# Substitutions in a minibinder against universal stress protein F

The target is universal stress protein F from Paracoccaceae, possibly represented here by a single domain.

Target sequence: MFTNILVAVDPLHEAGQERALATARKLAHDTYAEITALTVLEPVPAHLSESLAHEAKVEAADKAAKALRQQIGKGSEIRVIVRHGRAAHEIIQYAKENGVDCIIVASHRPGFSDYLIGSTASRVVRHAPCSVIVLR

The binding site centres on the target's last strand, Ser131 to Arg136. On one flank lie a hydrophobic loop segment, Tyr115 to Ile117, and a helix bearing Ser122, Val125 and Arg126. On the other lies a helix bearing Arg19, Lys26 and Leu27.

Starting binder sequence: DDLWRQIEELILNLPPGSLLFIVKSPDKNRARVVVIYEDDSVTVYYIDDGELKSRESDEDPLEALR

This is the structural model for those sequences.
Amino acid sequence: MFTNILVAVDPLHEAGQERALATARKLAHDTYAEITALTVLEPVPAHLSESLAHEAKVEAADKAAKALRQQIGKGSEIRVIVRHGRAAHEIIQYAKENGVDCIIVASHRPGFSDYLIGSTASRVVRHAPCSVIVLR
Amino acid sequence: DDLWRQIEELILNLPPGSLLFIVKSPDKNRARVVVIYEDDSVTVYYIDDGELKSRESDEDPLEALR
Repeated sequence: MFTNILVAVDPLHEAGQERALATARKLAHDTYAEITALTVLEPVPAHLSESLAHEAKVEAADKAAKALRQQIGKGSEIRVIVRHGRAAHEIIQYAKENGVDCIIVASHRPGFSDYLIGSTASRVVRHAPCSVIVLR
Repeated sequence: DDLWRQIEELILNLPPGSLLFIVKSPDKNRARVVVIYEDDSVTVYYIDDGELKSRESDEDPLEALR
């Protein structure tokens, strides 16, 4: 039985987000499992000044969080978290830090070949500290 | 390394809409792999002599995830 579910969402793959969230809701239906939706954004460009880089991070995170919250619904108890960095690293690190016992990821990034598993999914499957669900 | 390669190949060969569940148990030094298809059929994979082998299962899909 899972109690703390992490859904890794790709902001560029809205259909994949809905399916991943629906899977999490099914798993939590008969329990009080917490669900967290995590989006990992690309690192801010290094050529920006330190103050501009900070402002860009805050703005991008706010925009992504608002968009994801609107898609999930304001009345939902699903938490929304946004991080910047390498997707697999941030997903695994969040899971370790917060006691996640199940990670849900999609097998592919949008627009990539069906003949290759995405690097995020591959790394999460191999290195996660907990159970992993891969959506095909 | 060879196990993970086999798991990745399994994922790539699944039909779209499939769900693959990798259960890591802290109490056991084994991983269980369960596939749930769109028609709710379940296939359980196990490791036999370094290879993934499979059997069909009558498990309820939600119970298979738990």

This 66-residue binder pairs its first strand with the target's last, through backbone hydrogen bonds from Gly17, Ser18, Leu20 and Ile22. Its first helix covers the flank around target Ile117 and Val125, while its second rests against target Lys26 and Leu27.

All structures and binding outcomes described here are computed predictions, not measurements. Each design makes one substitution in the best binder so far, called the template, and is compared with it.

## Design 1: Pro16

The first design has tyrosine in place of Pro16, a binder loop residue that only grazes target Arg136. The substitution is predicted to be neutral. Tyrosine lies more fully against Arg136, as aromatic rings often do with arginine, but the added contact apparently contributes little. The starting binder remains the template.

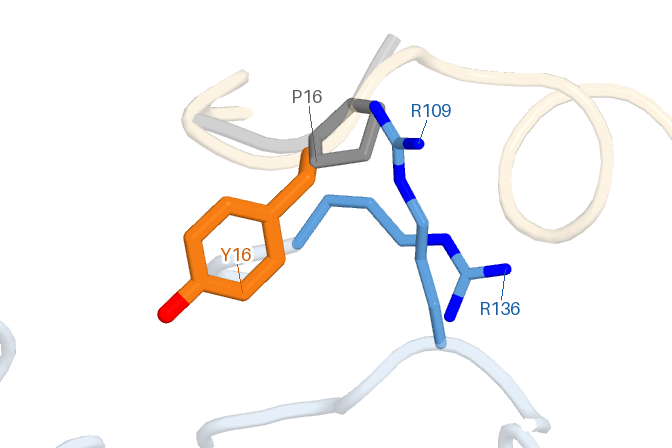
Tyrosine in place of Pro16 near target Arg109 and Arg136, with the old side chain gray, the new one orange and target residues blue. Each close-up shows one of several predicted models, with close polar atoms joined by dashes; some don't hold up in repeat predictions, and the text doesn't count them.

## Design 2: Arg66

Glutamine goes in place of Arg66, the binder's last residue, which brushes target Met1, Leu27 and Asp30. Predicted affinity is about the same, and arginine stays. Glutamine finds no lasting partner on the target, suggesting that these light terminal contacts matter little in this template.

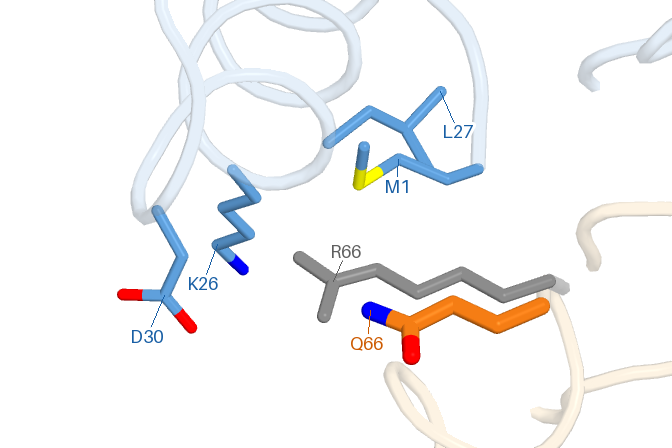
Glutamine in place of Arg66, with target Met1, Lys26, Leu27 and Asp30.

## Design 3: Leu14

Here the binder has aspartate in place of Leu14, in the loop between its first helix and first strand. Leucine rests against target Arg136 and hydrogen-bonds to it through the backbone. The result is a predicted loss, so leucine is retained.

Aspartate still touches Arg136, but loses the hydrogen bond and forms no salt bridge. Elsewhere, binder Glu8 shifts its packing from target Ile117 to Ser122, binder Leu12 leaves target Tyr115, and binder Ser18 loses its bond to target Arg19. A short, charged side chain probably cannot hold the loop in position as a hydrophobic one does.

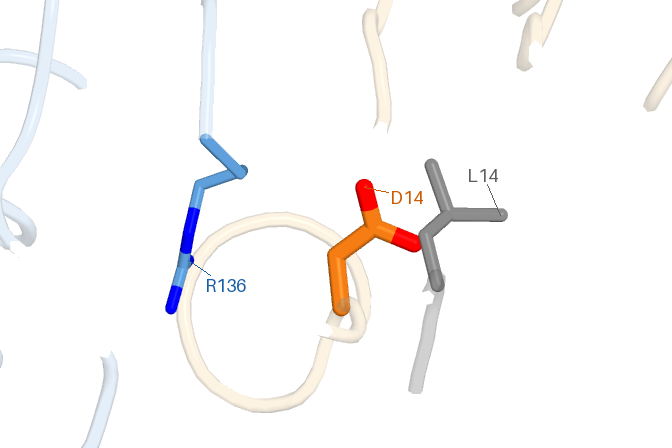
Aspartate in place of Leu14, beside target Arg136.

## Design 4: Gly17

Asparagine in place of Gly17 adds a side chain at the start of the binder's first strand, where the backbone hydrogen-bonds to target Arg19 and Arg136. There is no appreciable predicted change, and glycine stays. The bond to Arg19 disappears while the backbone pairing with Arg136 survives, which may be enough to secure this end of the strand.

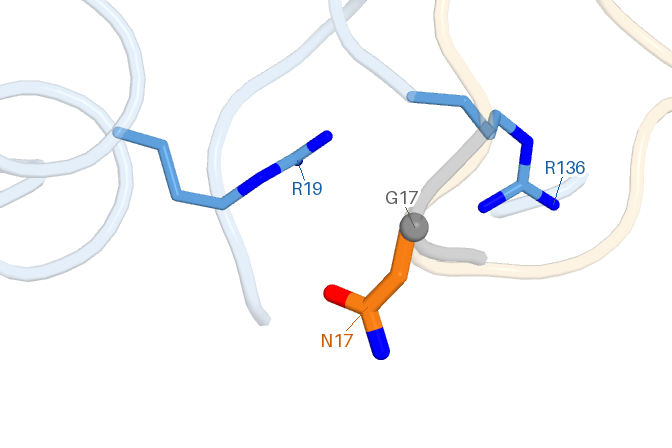
Asparagine in place of Gly17, with target Arg19 and Arg136.

## Design 5: Asp1

The binder now begins with histidine in place of Asp1, which makes only glancing contact with target Arg126. This is predicted to be neutral and is not carried forward. Histidine has no stable contact with the target, so any attraction between the original aspartate and the arginine seems dispensable.

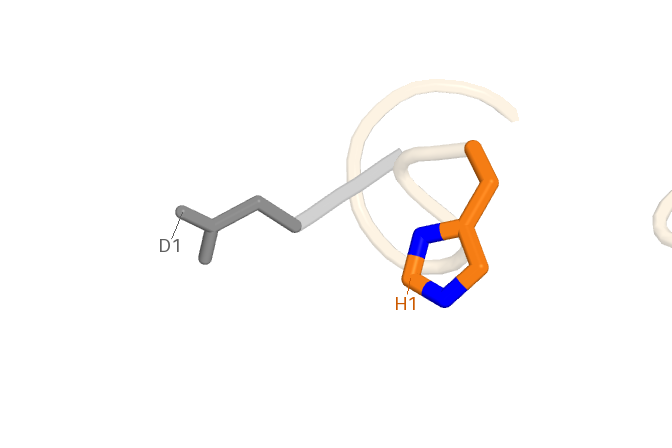
Histidine in place of Asp1, with the old binder laid onto the new pose and no target residue near enough to draw.

## Design 6: Ile11

Valine in place of Ile11 shortens a side chain in the binder's first helix. Isoleucine contacts target Ile117 and Val134, and its backbone bonds to target Arg136. Predicted affinity is essentially unchanged, and the template stands.

Valine keeps Ile117 and the hydrogen bond but no longer reaches Val134, and binder Leu14 stops packing against target Arg136. The remaining hydrophobic contact appears sufficient.

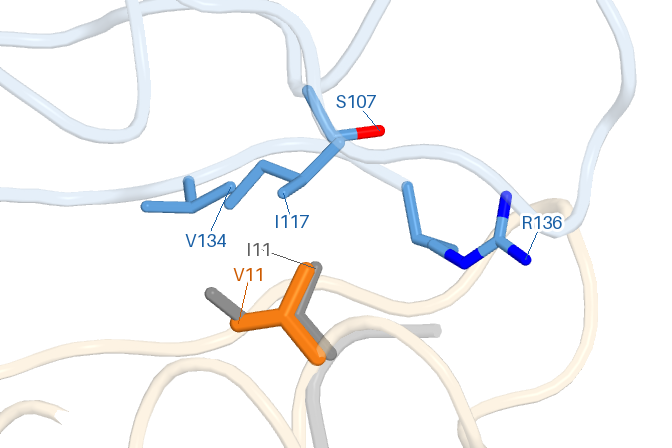
Valine in place of Ile11, among target Ser107, Ile117, Val134 and Arg136.

## Design 7: Glu8

This design puts tryptophan in place of Glu8, a first-helix residue that leans on target Ile117 and hydrogen-bonds to target Ser122. Neither a gain nor a loss is predicted, so glutamate remains.

Tryptophan preserves both interactions and spreads across target Ala121, Ser122 and Val125. However, binder Leu12 parts from target Tyr115 and Leu116. What the large ring adds may be offset one helical turn away.

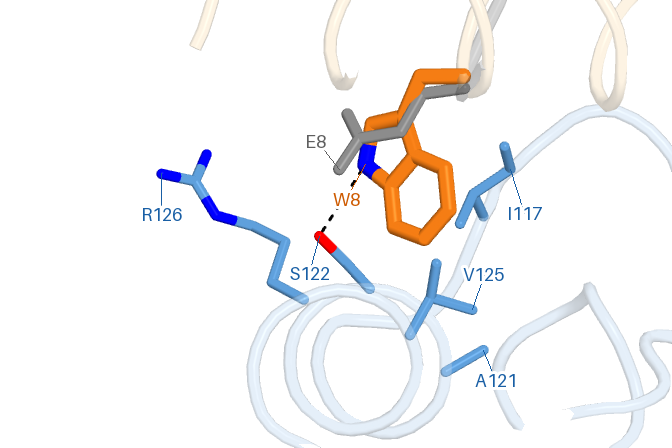
Tryptophan in place of Glu8, with target Ile117, Ala121, Ser122 and Val125.

## Design 8: Ile7

Valine stands in place of Ile7, a first-helix residue at the edge of contact with target Val125. The substitution is predicted to be neutral and is set aside. Valine touches Val125 just as lightly, so the extra carbon of isoleucine probably does little at the interface.

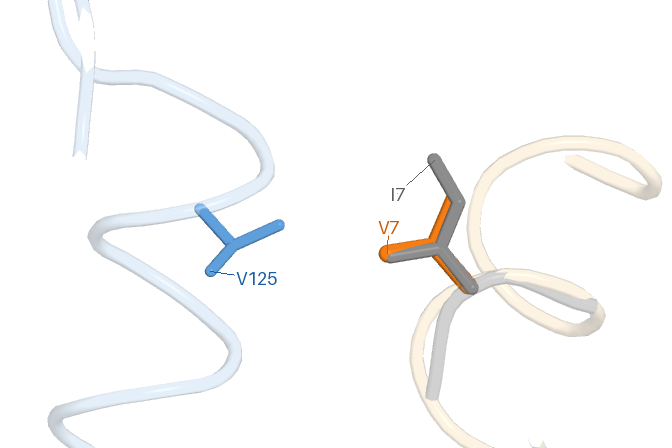
Valine in place of Ile7, near target Val125.

## Design 9: Trp4

Methionine in place of Trp4 removes an aromatic ring that lies against target Val125 and Arg126 near the start of the binder's first helix. Predicted affinity holds level, and the template keeps tryptophan. Methionine reaches the same residues, suggesting that a long nonpolar side chain can serve here without being aromatic.

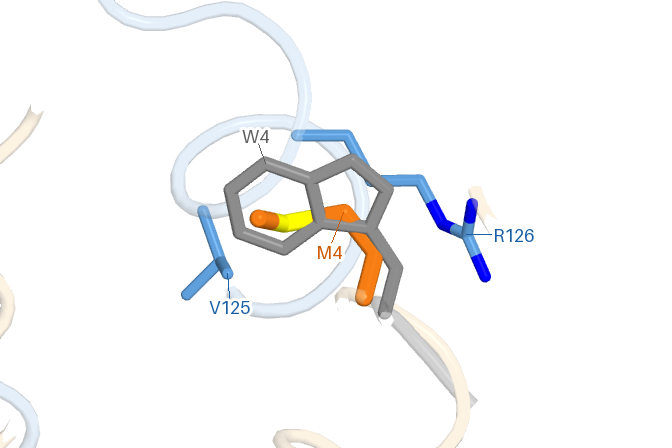
Methionine in place of Trp4, with target Val125 and Arg126.

## Design 10: Lys24

Glutamate in place of Lys24 reverses a charge on the binder's first strand. Lysine hydrogen-bonds to the backbone of target Val125 and Ala128, touches Cys130, and bonds through its own backbone to Ser131. The reversal is predicted to be neutral, and lysine stays.

Glutamate retains the contacts with target Cys130 and Ser131 and trades the other bonds for one to the Cys130 backbone. Because backbone offers both donors and acceptors, either charge can plausibly find a partner.

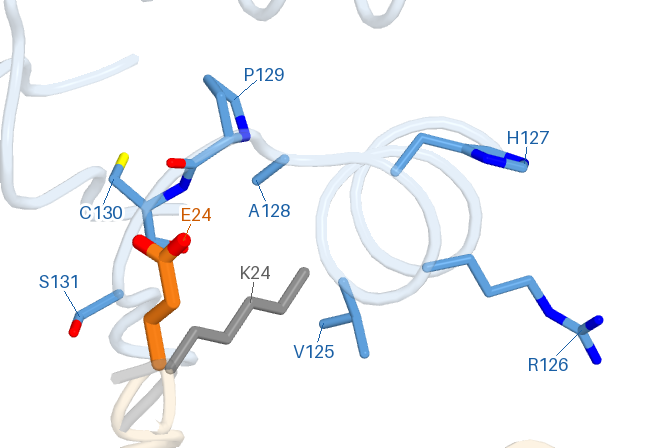
Glutamate in place of Lys24, beside the target segment from Val125 to Ser131.

## Design 11: Leu19

With isoleucine in place of Leu19, the side-chain branch moves closer to the backbone of the binder's first strand. Leucine sits against target Ile133 and Leu135. Predicted affinity is similar, leaving the template as it is. Isoleucine contacts only Leu135; its general preference for strands may compensate, or the Ile133 contact may simply be minor.

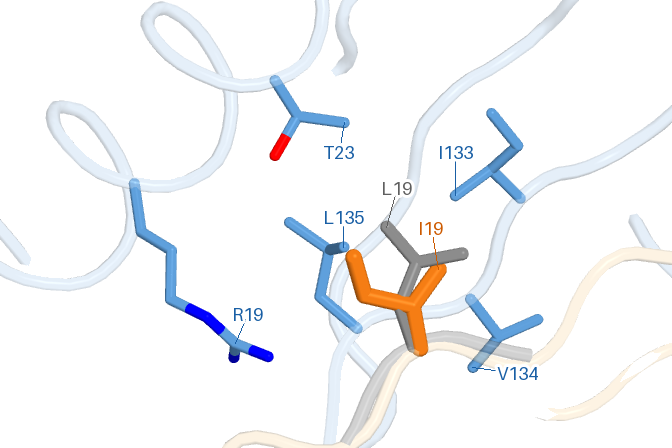
Isoleucine in place of binder Leu19, with target Arg19, Thr23, Ile133 and Leu135.

## Design 12: Leu12

Alanine in place of Leu12 trims a first-helix side chain that covers target Tyr115, Leu116 and Ile117. The substitution is predicted to be neutral and is not adopted. Alanine gives up all of that packing, while its backbone gains a hydrogen bond to target Arg136. Either this bond compensates, or the leucine contributes less than its contacts suggest.

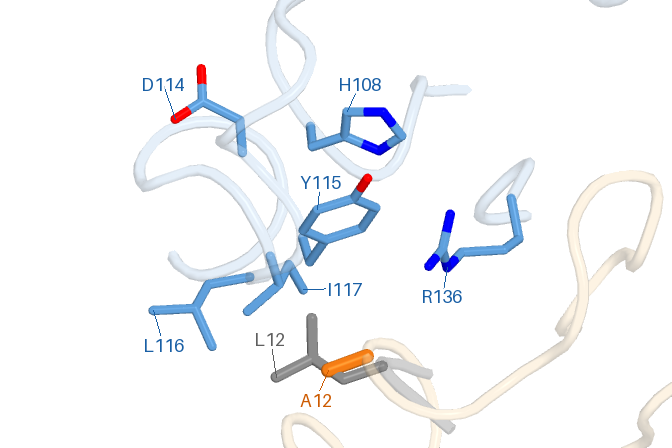
Alanine in place of Leu12, with target Tyr115, Leu116, Ile117 and Arg136.

## Design 13: Pro16

Glutamate in place of Pro16 brings a negative charge to the binder loop, where proline lightly touches target Arg136. Predicted affinity scarcely moves, and proline remains. Glutamate ends up near the like-charged target Asp114, and binder Lys24 loses contact with target Cys130. Water around the loop may soften the repulsion.

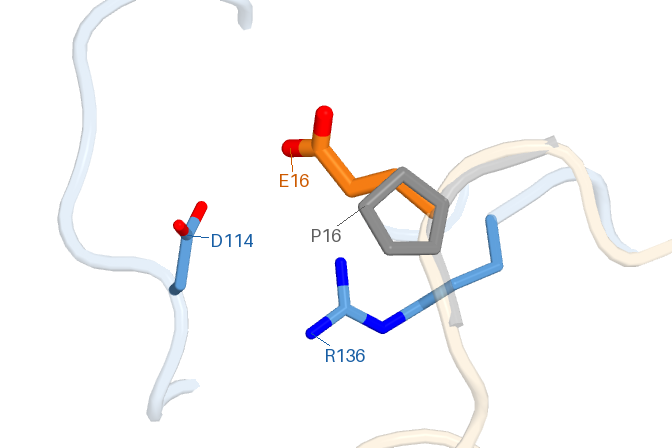
Glutamate in place of Pro16, near target Asp114 and Arg136.

## Design 14: Lys24

The binder's first strand receives asparagine in place of Lys24, whose partners are target Val125, Ala128, Cys130 and Ser131. No real difference in affinity is predicted, so the template is unchanged. The shorter asparagine keeps only a hydrogen bond to the Ala128 backbone. Together with the glutamate result, this suggests that neither the charge nor the full bonding network of lysine is essential.

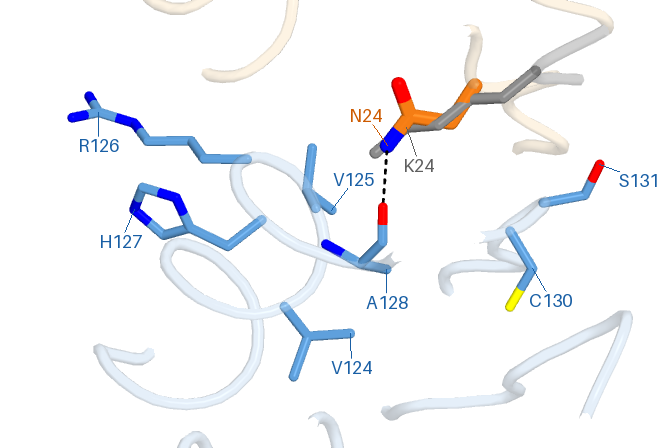
Asparagine in place of Lys24, with target Val125, Ala128, Cys130 and Ser131.

## Design 15: Ile11

Tyrosine in place of Ile11 enlarges the first-helix residue that meets target Ile117 and Val134 and bonds through its backbone to Arg136. The predicted effect is neutral, and isoleucine stays.

Tyrosine keeps these interactions, adds packing against target Ser107 and Arg136, and hydrogen-bonds to Ser107. Meanwhile binder Leu12 loses target Tyr115 and Ile117. As valine is also tolerated, the position seems to accept a range of sizes, with extra bulk displacing neighbouring contacts.

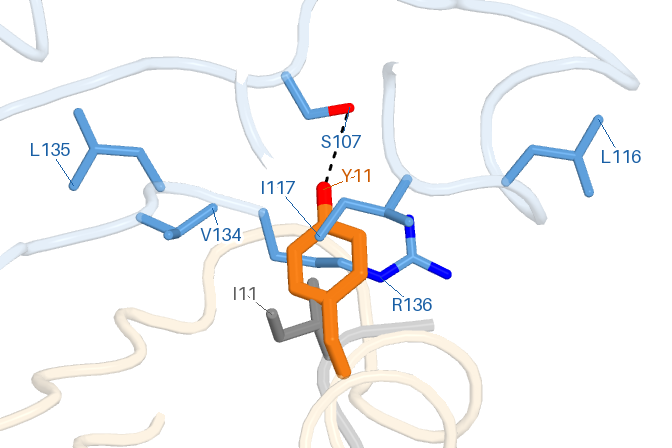
Tyrosine in place of Ile11, among target Ser107, Ile117, Val134 and Arg136.

## Design 16: Leu20

This design has tryptophan in place of Leu20, in the middle of the binder's first strand. Leucine pairs backbone to backbone with target Val134 and also packs against it. The substitution is predicted to be deleterious and is discarded.

The variant cannot be placed reliably on the target, so its contacts are unknown. One plausible explanation is that the broad, rigid ring does not fit where the strands must come together.

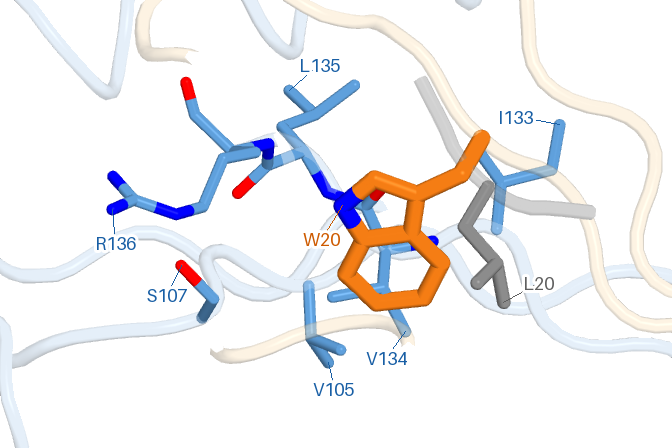
Tryptophan in place of Leu20, laid onto the template's pose, with target Val105, Ser107 and Ile133 to Arg136.

## Design 17: Leu20

Methionine in place of Leu20 alters the same strand position, opposite target Val134. Predicted affinity is higher, and this design becomes the template.

Methionine preserves the backbone pairing with Val134 but not the packing. Other contacts also lapse: binder Glu8 with target Ile117, binder Leu12 with target Tyr115, and the backbone bond from binder Ile11 to target Arg136. The contacts therefore do not explain the gain. A flexible, unbranched side chain may settle beside the paired strands more easily than leucine or tryptophan.

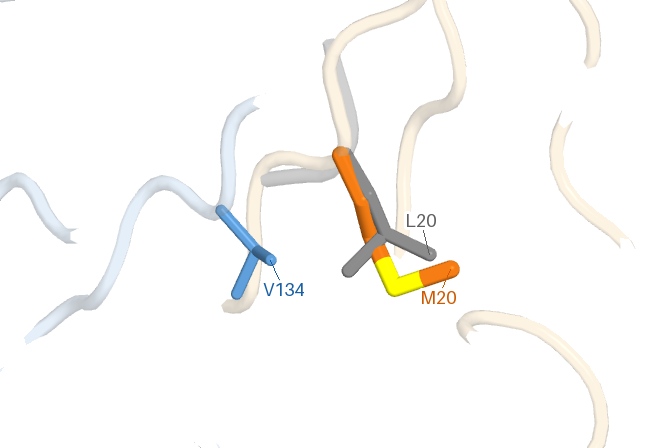
Methionine in place of Leu20, opposite target Val134.

## Design 18: Phe21

On the Met20 template, lysine goes in place of Phe21, a first-strand residue whose ring contacts target Phe2, Ser131 and Ile133. The result is a large predicted gain, and the new template carries both Met20 and Lys21.

Lysine touches only Ile133, presumably through its hydrocarbon stem, and forms no salt bridge with the target. Binder Trp4 now reaches target Ser122, and binder Arg66 hydrogen-bonds to the backbone of target Leu27. In exchange, binder Glu8 and Gly17 lose their bonds to target Ser122 and Arg19, respectively, and binder Ile11 leaves target Val134. Such scattered changes suggest that replacing the ring lets the whole binder seat itself differently, although no single contact accounts for the size of the effect.

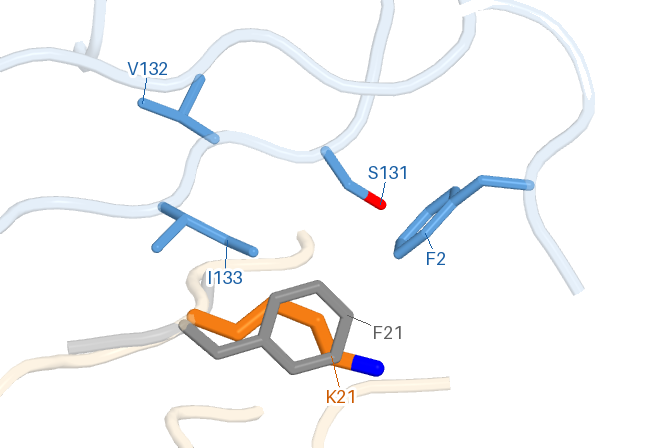
Lysine in place of Phe21, with target Phe2, Ser131, Val132 and Ile133.

## Design 19: Leu62

Valine in place of Leu62 shortens a side chain in the binder's second helix, which in this template rests on target Lys26 and Leu27. The substitution is predicted to be neutral, and leucine is kept. Valine only skims those residues; nearby binder Leu65 and Arg66 may suffice to hold this flank.

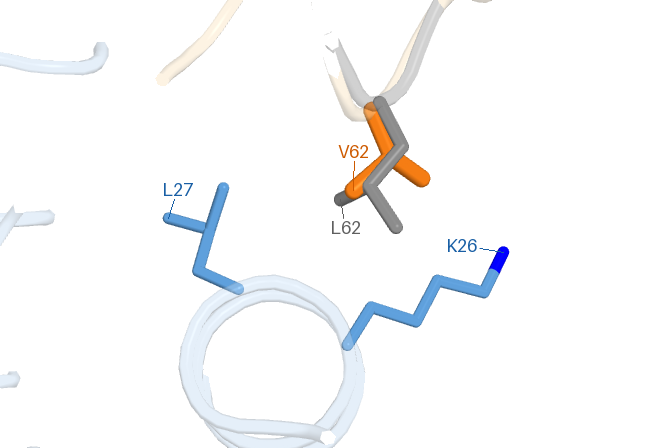
Valine in place of Leu62, near target Lys26 and Leu27.

## What the target wants from a binder

The best design is design 18, with methionine in place of Leu20 and lysine in place of Phe21. Its predicted affinity is much higher than that of the starting binder, and its interface is modelled with confidence.

Final binder sequence: DDLWRQIEELILNLPPGSLMKIVKSPDKNRARVVVIYEDDSVTVYYIDDGELKSRESDEDPLEALR

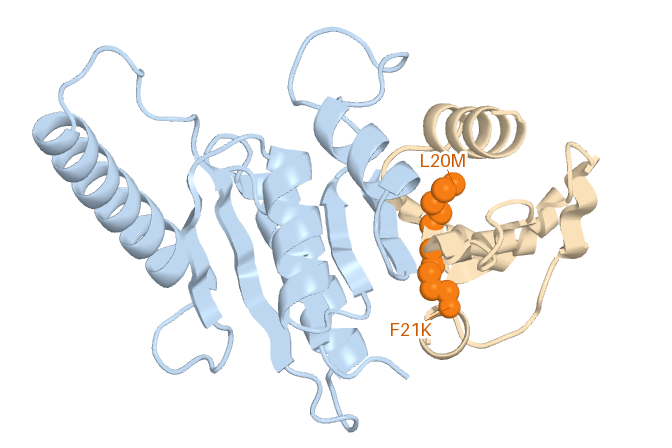
The final complex, with the target pale blue, the binder pale orange, and the substituted Met20 and Lys21 side chains as orange spheres.

The predictions favor a binder that extends the target's sheet. Binder Gly17 and Ser18 pair with target Arg136, Met20 with target Val134, and Ile22 with target Val132. Both predicted gains arise in this strand, from long, flexible side chains: methionine at position 20 and, tested only alongside it, lysine at 21. Each makes less direct contact than the residue it replaces, so fit appears to matter more than the amount of contact.

Largely hydrophobic packing flanks the strand. Binder Trp4, Ile11 and Leu12 cover the surface around target Ile117 and Val125, Leu19 meets target Leu135, and Leu62 and Leu65 meet target Leu27, where binder Arg66 adds hydrogen bonding. Of these positions, 4, 11, 12, 19 and 62 each accept another uncharged side chain, though without predicted benefit. Binder positions 16 and 24 tolerate changes of charge.

The predictions favor keeping leucine at binder position 14, against target Arg136, and avoiding both aspartate there and bulky tryptophan at position 20. Aromatic rings at positions 8, 11 or 16 add local contacts but bring no predicted gain.